Researcher: This site on cytochrome c-553I mixes charged arginines, polar histidines and glutamine, and greasy side chains, so a binder has to reconcile hydrogen bonding with nonpolar packing. We begin with a 63-residue helical minibinder.

Target sequence: MISKLGKSGGYLVAFLATAMLFHSSPLQAAAAGSGVRSENGKYLDKDDVPTYNVKEDGTVDWYTYNGYRRYHQYCHVCHGPDALGSSFAPPLKDTLTDMTYEQFQEIVVNGRTVITTSKQNVMPAFGDNLNVMCFLDDLYAYVKARSDDAIPRGRPQKKEAKSDQTRKEEDECYGG

Starting binder: MKKPLSKEDREKYIREFRKAANEGDLASAMRIQQYINENFDEDDENYLKAMDQFQEITDEELQ

The two are predicted to dock like this:
């Protein structure tokens, strides 16, 4: 008589708990700001502005990966690793939200000098440096990926291959 | 045409960069990195290690 009690109720609770746990998926910021189309591995948003693409497995597009490399070659000593800022320059991770793509390009090309009575802030002009100028879209895509929290700190572990057309465009930018 | 970065050169540039960063000598730190960028193969293993180490030093000394 007692042995026929509803022992099976535990299985129903376990199934419901399992289902609710699976619906609590981790936040996946990496997919949210991805480009709406691509041309030869360069991703673009709805306004044809360069942006990132990050797949579910963490694979970044070539331009975002190369933007990481160029940023850390030319920008990080002042703007800090991973666009996080330093005592010398603001965190691009945060300040990019206040500028357009065209403003980003103009500042990198022409530089910026702000002089106050107590300090002088200088962003050097990169307009004569082909190692920066040929990669403005790459730099923008990387900083945007950081600004949107689409990629974590550090070197991306997985990347799409560089397309033949991208290599040709780079060679043409360098003059040959 | 760019050459591989030797381990000995990597260690030398890291010491020089750290000294410049520790002293707050931003111009020297940037000049060291620019020299490496212009003279060494950026796909080289020691080059990639140097770039990672420069980032660590910047975090430690220039924040």
């Amino acid at each position: 008589m007692i042995s026929k009690l509803g022992k099976s109720g535990g299985y129903l609770v376990a199934f419901l708990a399992t289902a609710m746990l699976f619906h609590s998926s981790p936040l996946q910021a990496a997919a949210a700001g991805s480009g709406v189309r691509s041309e030869n591995g360069k991703y673009l948003d709805k306004d044809d502005v360069p942006t990132y693409n990050v797949k579910e497995d963490g694979t970044v597009d070539w331009y975002t990966y190369n933007g990481y490399r160029r940023y850390h070659q030319y920008c990080h000593v002042c703007h800090g690793p991973d666009a996080l800022g330093s005592s010398f320059a603001p965190p691009l991770k945060d300040t990019l939200t206040d500028m357009t793509y065209e403003q980003f390009q103009e500042i990198v090309v022409n530089g910026r000098t702000v002089i106050t009575t107590s300090k002088q802030n200088v962003m050097p002009a990169f307009g004569d440096n082909l190692n920066v100028m040929c990669f403005l879209d790459d730099l923008y895509a990387y900083v945007k990926a950081r600004s949107d929290d689409a990629i974590p700190r550090g070197r991306p572990q997985k990347k799409e291959a560089k397309s033949d057309q991208t290599r040709k465009e780079e060679d043409e930018c360098y003059g040959g | 045409m760019k050459k591989p970065l030797s381990k000995e050169d990597r260690e030398k540039y890291i010491r020089e960069f750290r000294k410049a960063a520790n002293e707050g000598d931003l111009a020297s730190a940037m000049r060291i990195q620019q020299y490496i960028n212009e003279n060494f193969d950026e796909d080289d293993e020691n080059y990639l290690k140097a770039m990672d180490q420069f980032q660590e030093i910047t975090d430690e000394e220039l924040q």

Modeller: All the structures and binding outcomes here are computational estimates, and none has been measured. Each variant is built on the current lead and compared with it. Residues numbered up to 63 are the binder's, and higher numbers are the target's.

Researcher: What does E42S do, in the loop between the binder's second and third helices?

Modeller: It is predicted to be deleterious. E42 forms a salt bridge with the target's R70 and a hydrogen bond with Q73, whereas serine bonds only to R69. A short, uncharged side chain probably serves this positive patch less well.

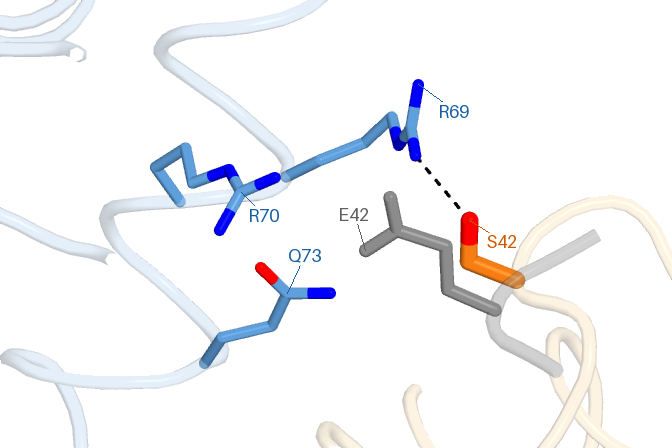
E42S near the target's R69, R70 and Q73, with the old side chain gray, the new one orange and target residues blue. Dashes in these pictures mark polar contacts in a single prediction; a bond that most other predictions lack is treated as absent in the text.

Researcher: And L48Y+D59S, both in the third helix?

Modeller: The pair comes out neutral, so the starting design remains the current lead. Tyrosine lies against the target's R155, as leucine does. Serine gives up the salt bridge to R153 and only grazes P81, which suggests that this bridge is dispensable, unless the tyrosine compensates.

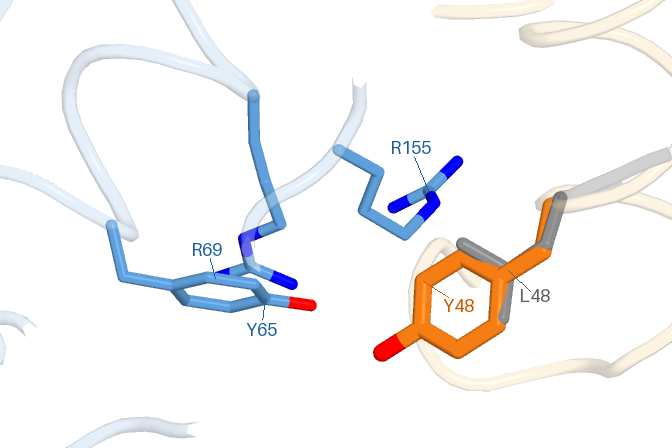
L48Y with the target's Y65, R69 and R155.

Researcher: What about T58V, in the same helix?

Modeller: That change is predicted to be beneficial, and the variant becomes the current lead. Threonine hydrogen-bonds to the target's H76 and rests against H76 and P81. Valine swaps the hydroxyl for a methyl, losing the bond but keeping the packing and extending it to V77. These largely nonpolar surroundings seem to suit a hydrocarbon better.

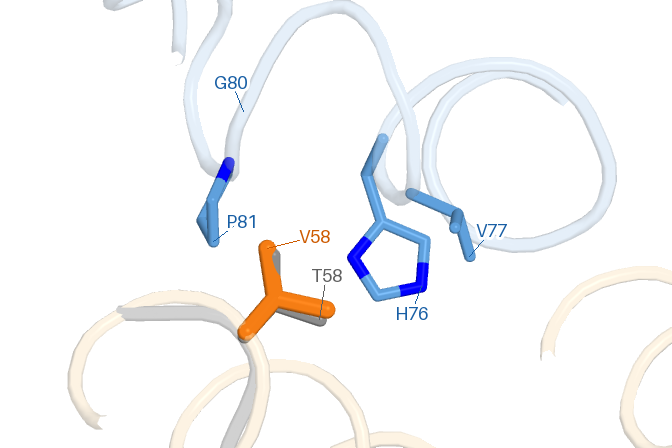
T58V among the target's H76, V77, G80 and P81.

Researcher: How does A29W+Q55N fare, in the second and third helices?

Modeller: The prediction is strongly deleterious. Tryptophan presses against the target's V77, which alanine hardly reaches, but the binder's F17 loses its contact there. N55 keeps the hydrogen bond to Y68 while leaving H72 and H76, and the binder's Q33 loses its bonds to the H72 backbone and H76. Either change could be responsible.

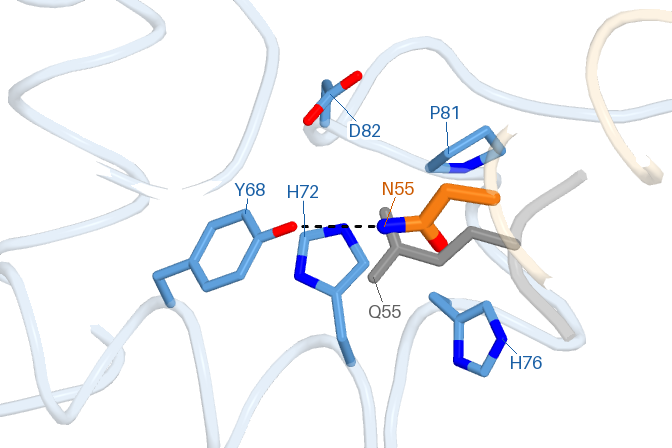
Q55N with the target's Y68, H72, H76, P81 and D82.

Researcher: What happens with Q33S+V58I?

Modeller: This pair is also predicted to be strongly deleterious. Q33, in the second helix, lies along the target's Q73 and bonds to H76 and the H72 backbone; serine bonds only to the Q73 backbone. Isoleucine meets the same partners as valine. The lost glutamine is the likelier cause, though the extra bulk at 58 may contribute.

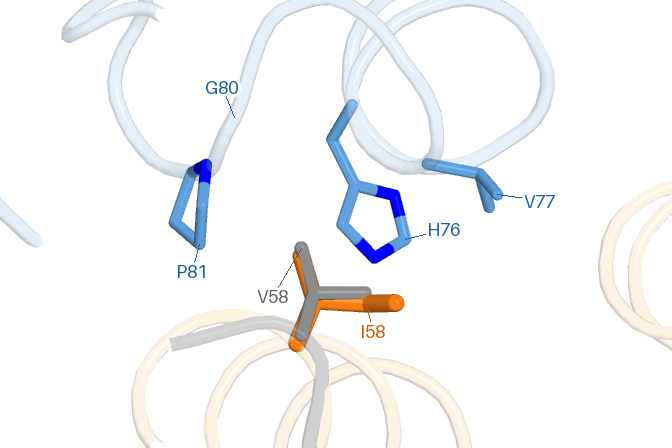
V58I beside the target's H76, V77, G80 and P81.

Researcher: And Q33G+E38D, both in the second helix?

Modeller: A strongly deleterious effect is expected. Glycine makes no lasting contact with the target and tends to destabilize helices. D38 gains a hydrogen bond to the target's N131, which E38 only brushes, but that apparently cannot make up for what is lost, including the bond between the binder's E42 and Q73.

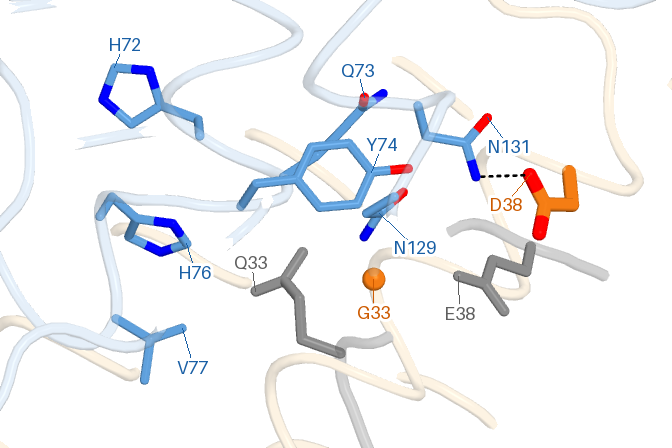
Q33G+E38D with the target's H72, Q73, Y74, H76, V77, N129 and N131.

Researcher: What does E38S+D59M give?

Modeller: It is predicted to be neutral, and the current lead stands. Position 38 stays at the fringe of the interface. Methionine retains the contact with the target's P81 but cannot form a salt bridge with R153, again suggesting that the charge at 59 is optional.

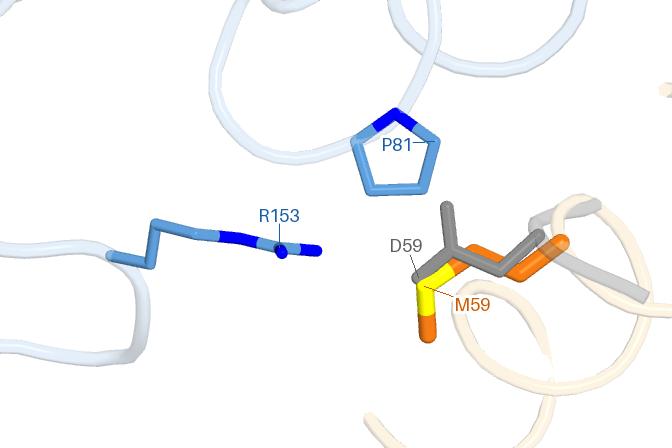
D59M next to the target's P81 and R153.

Researcher: How about M51L+Q55M, a turn apart in the third helix?

Modeller: Together they are predicted to be deleterious. Leucine settles against the target's H72 and Q73, where M51 only skims Q73. Methionine at 55, however, lacks glutamine's amide, and loses the hydrogen bond to Y68 along with the H76 contact. The binder's Q33 also lets go of the H72 backbone. The polar losses may outweigh the added packing.

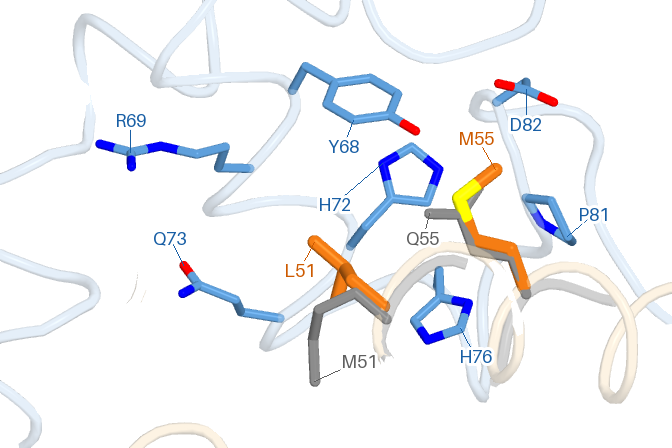
M51L+Q55M with the target's Y68, R69, H72, Q73, H76, P81 and D82.

Researcher: What about L26F, in the second helix?

Modeller: It comes out deleterious. Leucine sits against the target's F88, and phenylalanine reaches V77 and C78 as well. Yet the binder's L62 loses F88, bonding instead to the S87 backbone, and Q33 loses its bond to H72. The larger ring may push its neighbours out of place.

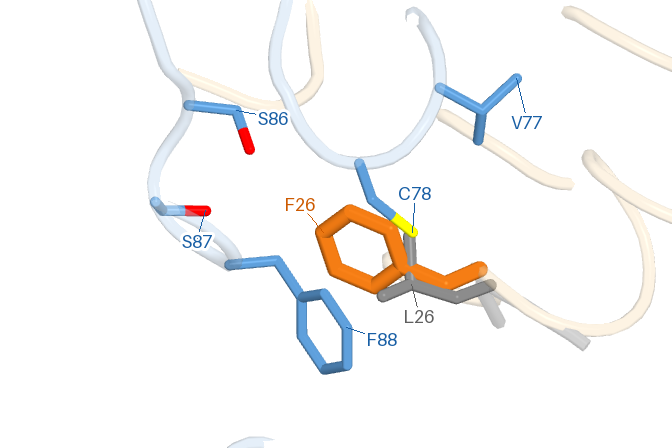
L26F near the target's V77, C78, S86, S87 and F88.

Researcher: And A29K+E42L?

Modeller: The predicted effect is strongly deleterious. Lysine makes only glancing contact with the target's V77 and F88. Leucine cannot replace E42's salt bridges to R69 and R70 in the current lead, or its bond to Q73, and the binder's M30, Q33 and N37 each lose contacts. This fits a need for an acid at 42, although the lysine may share the blame.

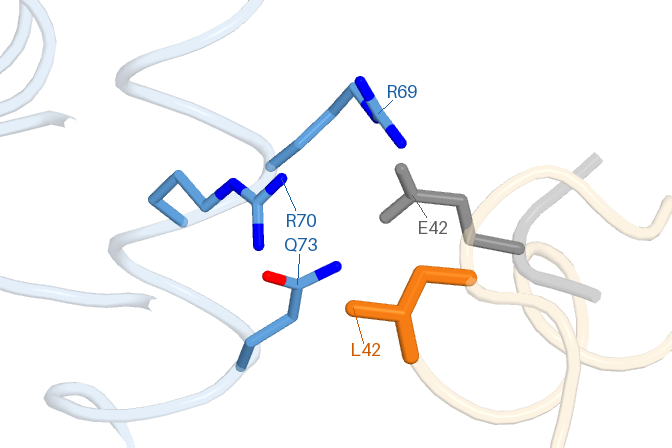
E42L facing the target's R69, R70 and Q73.

Researcher: What does Q55N do alone?

Modeller: It is predicted to be deleterious. The shorter amide still bonds to the target's Y68 and adds a bond to H76, but the binder's V58 loses H76 and Q33 loses the H72 backbone. Glutamine's length may let these contacts coexist. The penalty is milder than with A29W+Q55N, implying that the tryptophan does harm in that pair.

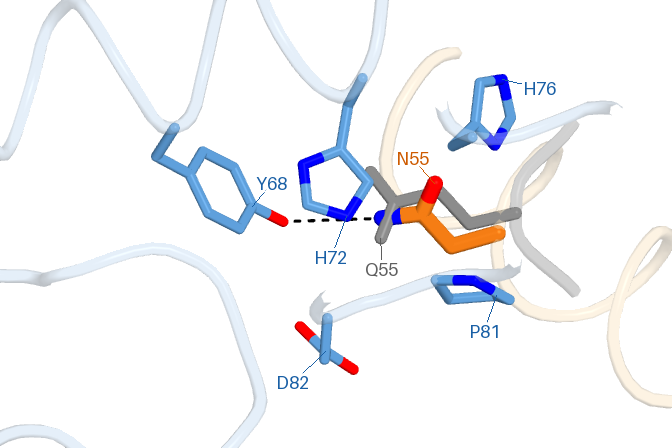
Q55N among the target's Y68, H72, H76, P81 and D82.

Researcher: What about Q34P, within the second helix?

Modeller: The prediction is strongly deleterious, and the binder cannot be placed on the target with any certainty. Q34 only grazes the target's N129, so its contacts don't explain this. Proline lacks a backbone NH and may distort the helix carrying the binder's Q33 and N37.

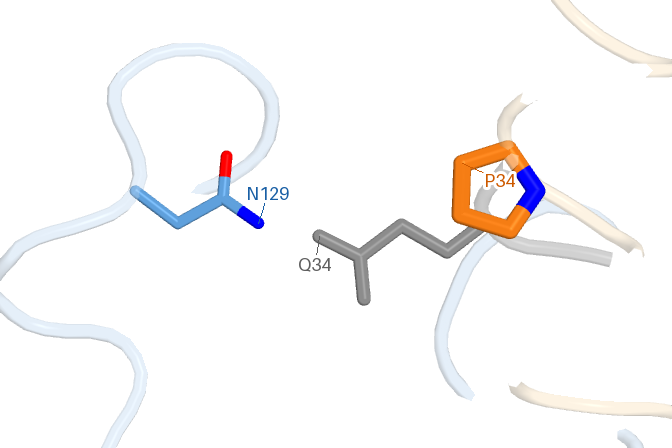
Q34P laid onto the earlier design's pose, near the target's N129.

Researcher: How does M51Y+D59E fare?

Modeller: It is predicted to be beneficial and becomes the current lead, retaining V58. Tyrosine lies against the target's H72 and Q73 and hydrogen-bonds to the R69 backbone, far more than methionine does. E59 keeps the R153 salt bridge, though positions 55, 58 and 59 all leave P81, and the binder's D43 loses its bridge to R69. Tyrosine's combination of ring and hydroxyl is a plausible explanation, but neither change is seen alone.

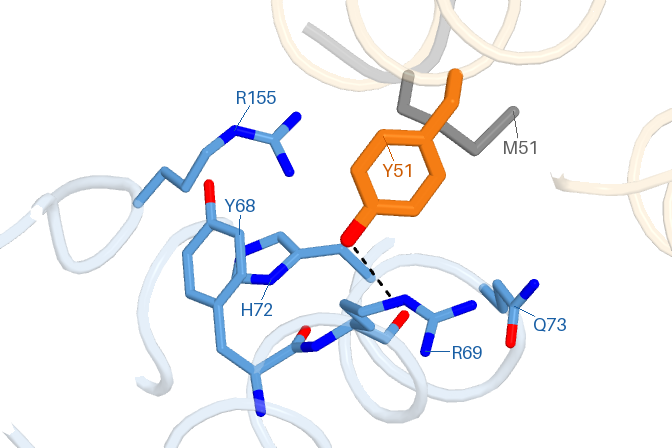
M51Y with the target's Y68, R69, H72, Q73 and R155.

Researcher: And Y47F, in the third helix?

Modeller: Removing that hydroxyl is expected to be strongly deleterious. Y47 hydrogen-bonds to the target's Q73, which phenylalanine scarcely contacts. The binder's Q33 also loses Q73 and the H72 backbone, and Y51 loses its bond to R69. Despite new contacts from D43 and Q55, the hydroxyl seems needed to organize the network around Q73.

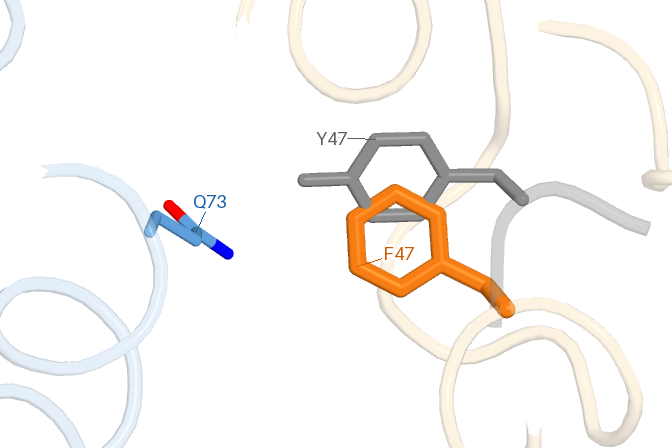
Y47F beside the target's Q73.

Researcher: What does Q55P do?

Modeller: It is predicted to be deleterious. Proline keeps the contacts with the target's H72 and H76, and both it and the binder's V58 reach P81. It cannot hydrogen-bond to Y68, though, and may strain the third helix.

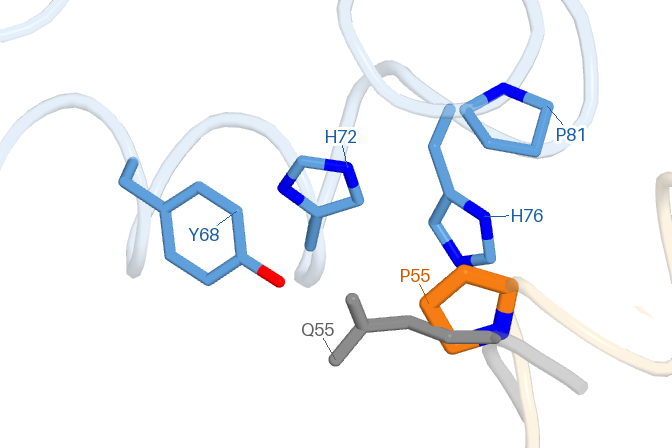
Q55P with the target's Y68, H72, H76 and P81.

Researcher: And L48I+Q55P?

Modeller: That too is computed to be deleterious. L48 has no persistent target contact in the current lead, and isoleucine only brushes the target's R155. Proline again trades the Y68 bond for P81 contact, with no evident rescue from position 48.

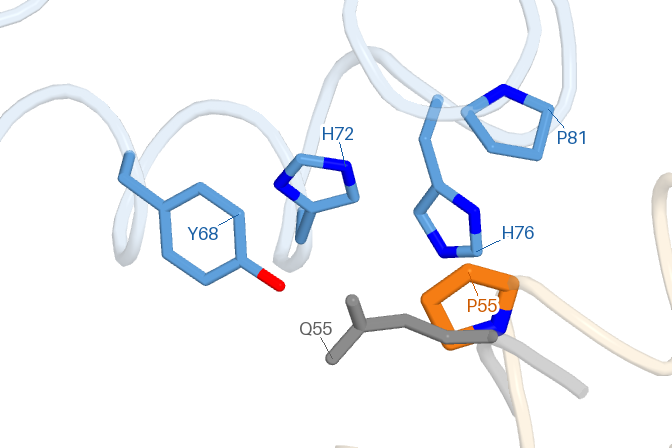
Q55P near the target's Y68, H72, H76 and P81.

Researcher: What about D44S+Q55S?

Modeller: The expected effect is deleterious. Loop position 44 makes no sustained target contact with either side chain. Serine at 55 loses the bond to the target's Y68 and hardly reaches H72 or H76. Across the replacements at 55, glutamine's combination of reach and polarity appears to be what matters.

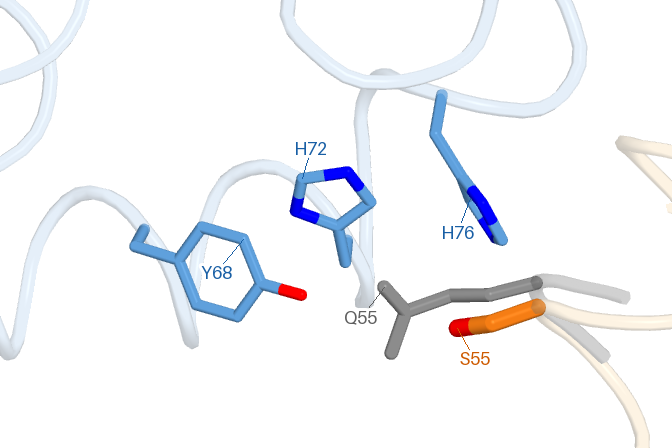
Q55S with the target's Y68, H72 and H76.

Researcher: How does Q33T fare?

Modeller: It is predicted to be strongly deleterious. Like serine, threonine bonds to the target's Q73 backbone in place of H76 and the H72 backbone. The binder's N37 rearranges its hydrogen bonds, Y51 loses its bond to R69, and V58 leaves V77. This lone change supports the inference that short side chains cannot do Q33's bridging job.

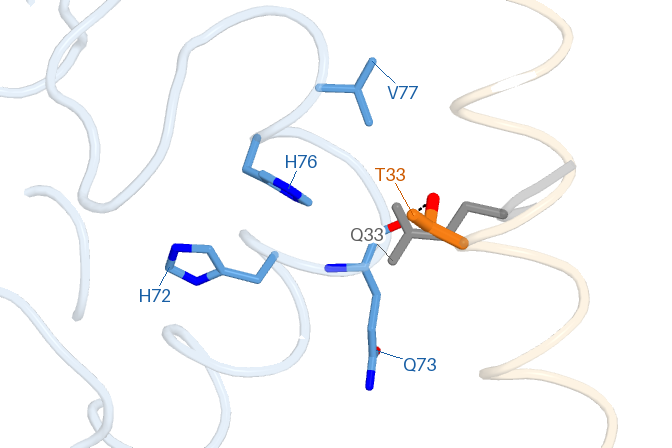
Q33T among the target's H72, Q73, H76 and V77.

Researcher: Which design is best overall?

Modeller: The one carrying M51Y+T58V+D59E. Its predicted binding is much better than the starting design's, with a confidently modelled interface.

Final binder: MKKPLSKEDREKYIREFRKAANEGDLASAMRIQQYINENFDEDDENYLKAYDQFQEIVEEELQ

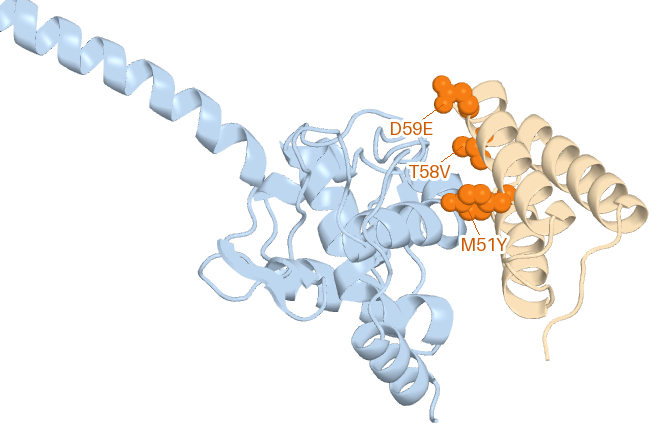
The final complex, with the target pale blue, the binder pale orange and the side chains that differ from the start as orange spheres.

Researcher: What does this target want from a binder?

Modeller: The predictions favor a precise polar network along the target helix running from Y68 to V77. The binder's Q33 bridges the H72 backbone and H76, Y47 offers its hydroxyl to Q73, and Q55 reaches Y68 while lying against the histidines. An acid at 42 suits R69 and R70. N37 also bonds to the Q73 backbone, and tyrosine at 51 appears useful, though it arrives together with E59.

Beside that network, they favor modestly sized nonpolar side chains: valine at 58 against the target's H76 and V77, and leucine at 26 against F88. The binder's F17, M30 and L62 complete this patch, but are never varied. Positions 38, 48 and 59 look more tolerant, judging from paired changes.

They argue against shortening the glutamines at 33 and 55, removing the hydroxyl at 47 or the charge at 42, adding bulk at 26 or probably 29, and putting proline within the contacting helices. Extra contacts are no advantage in these models when they disrupt the hydrogen bonds around the target's H72 and Q73.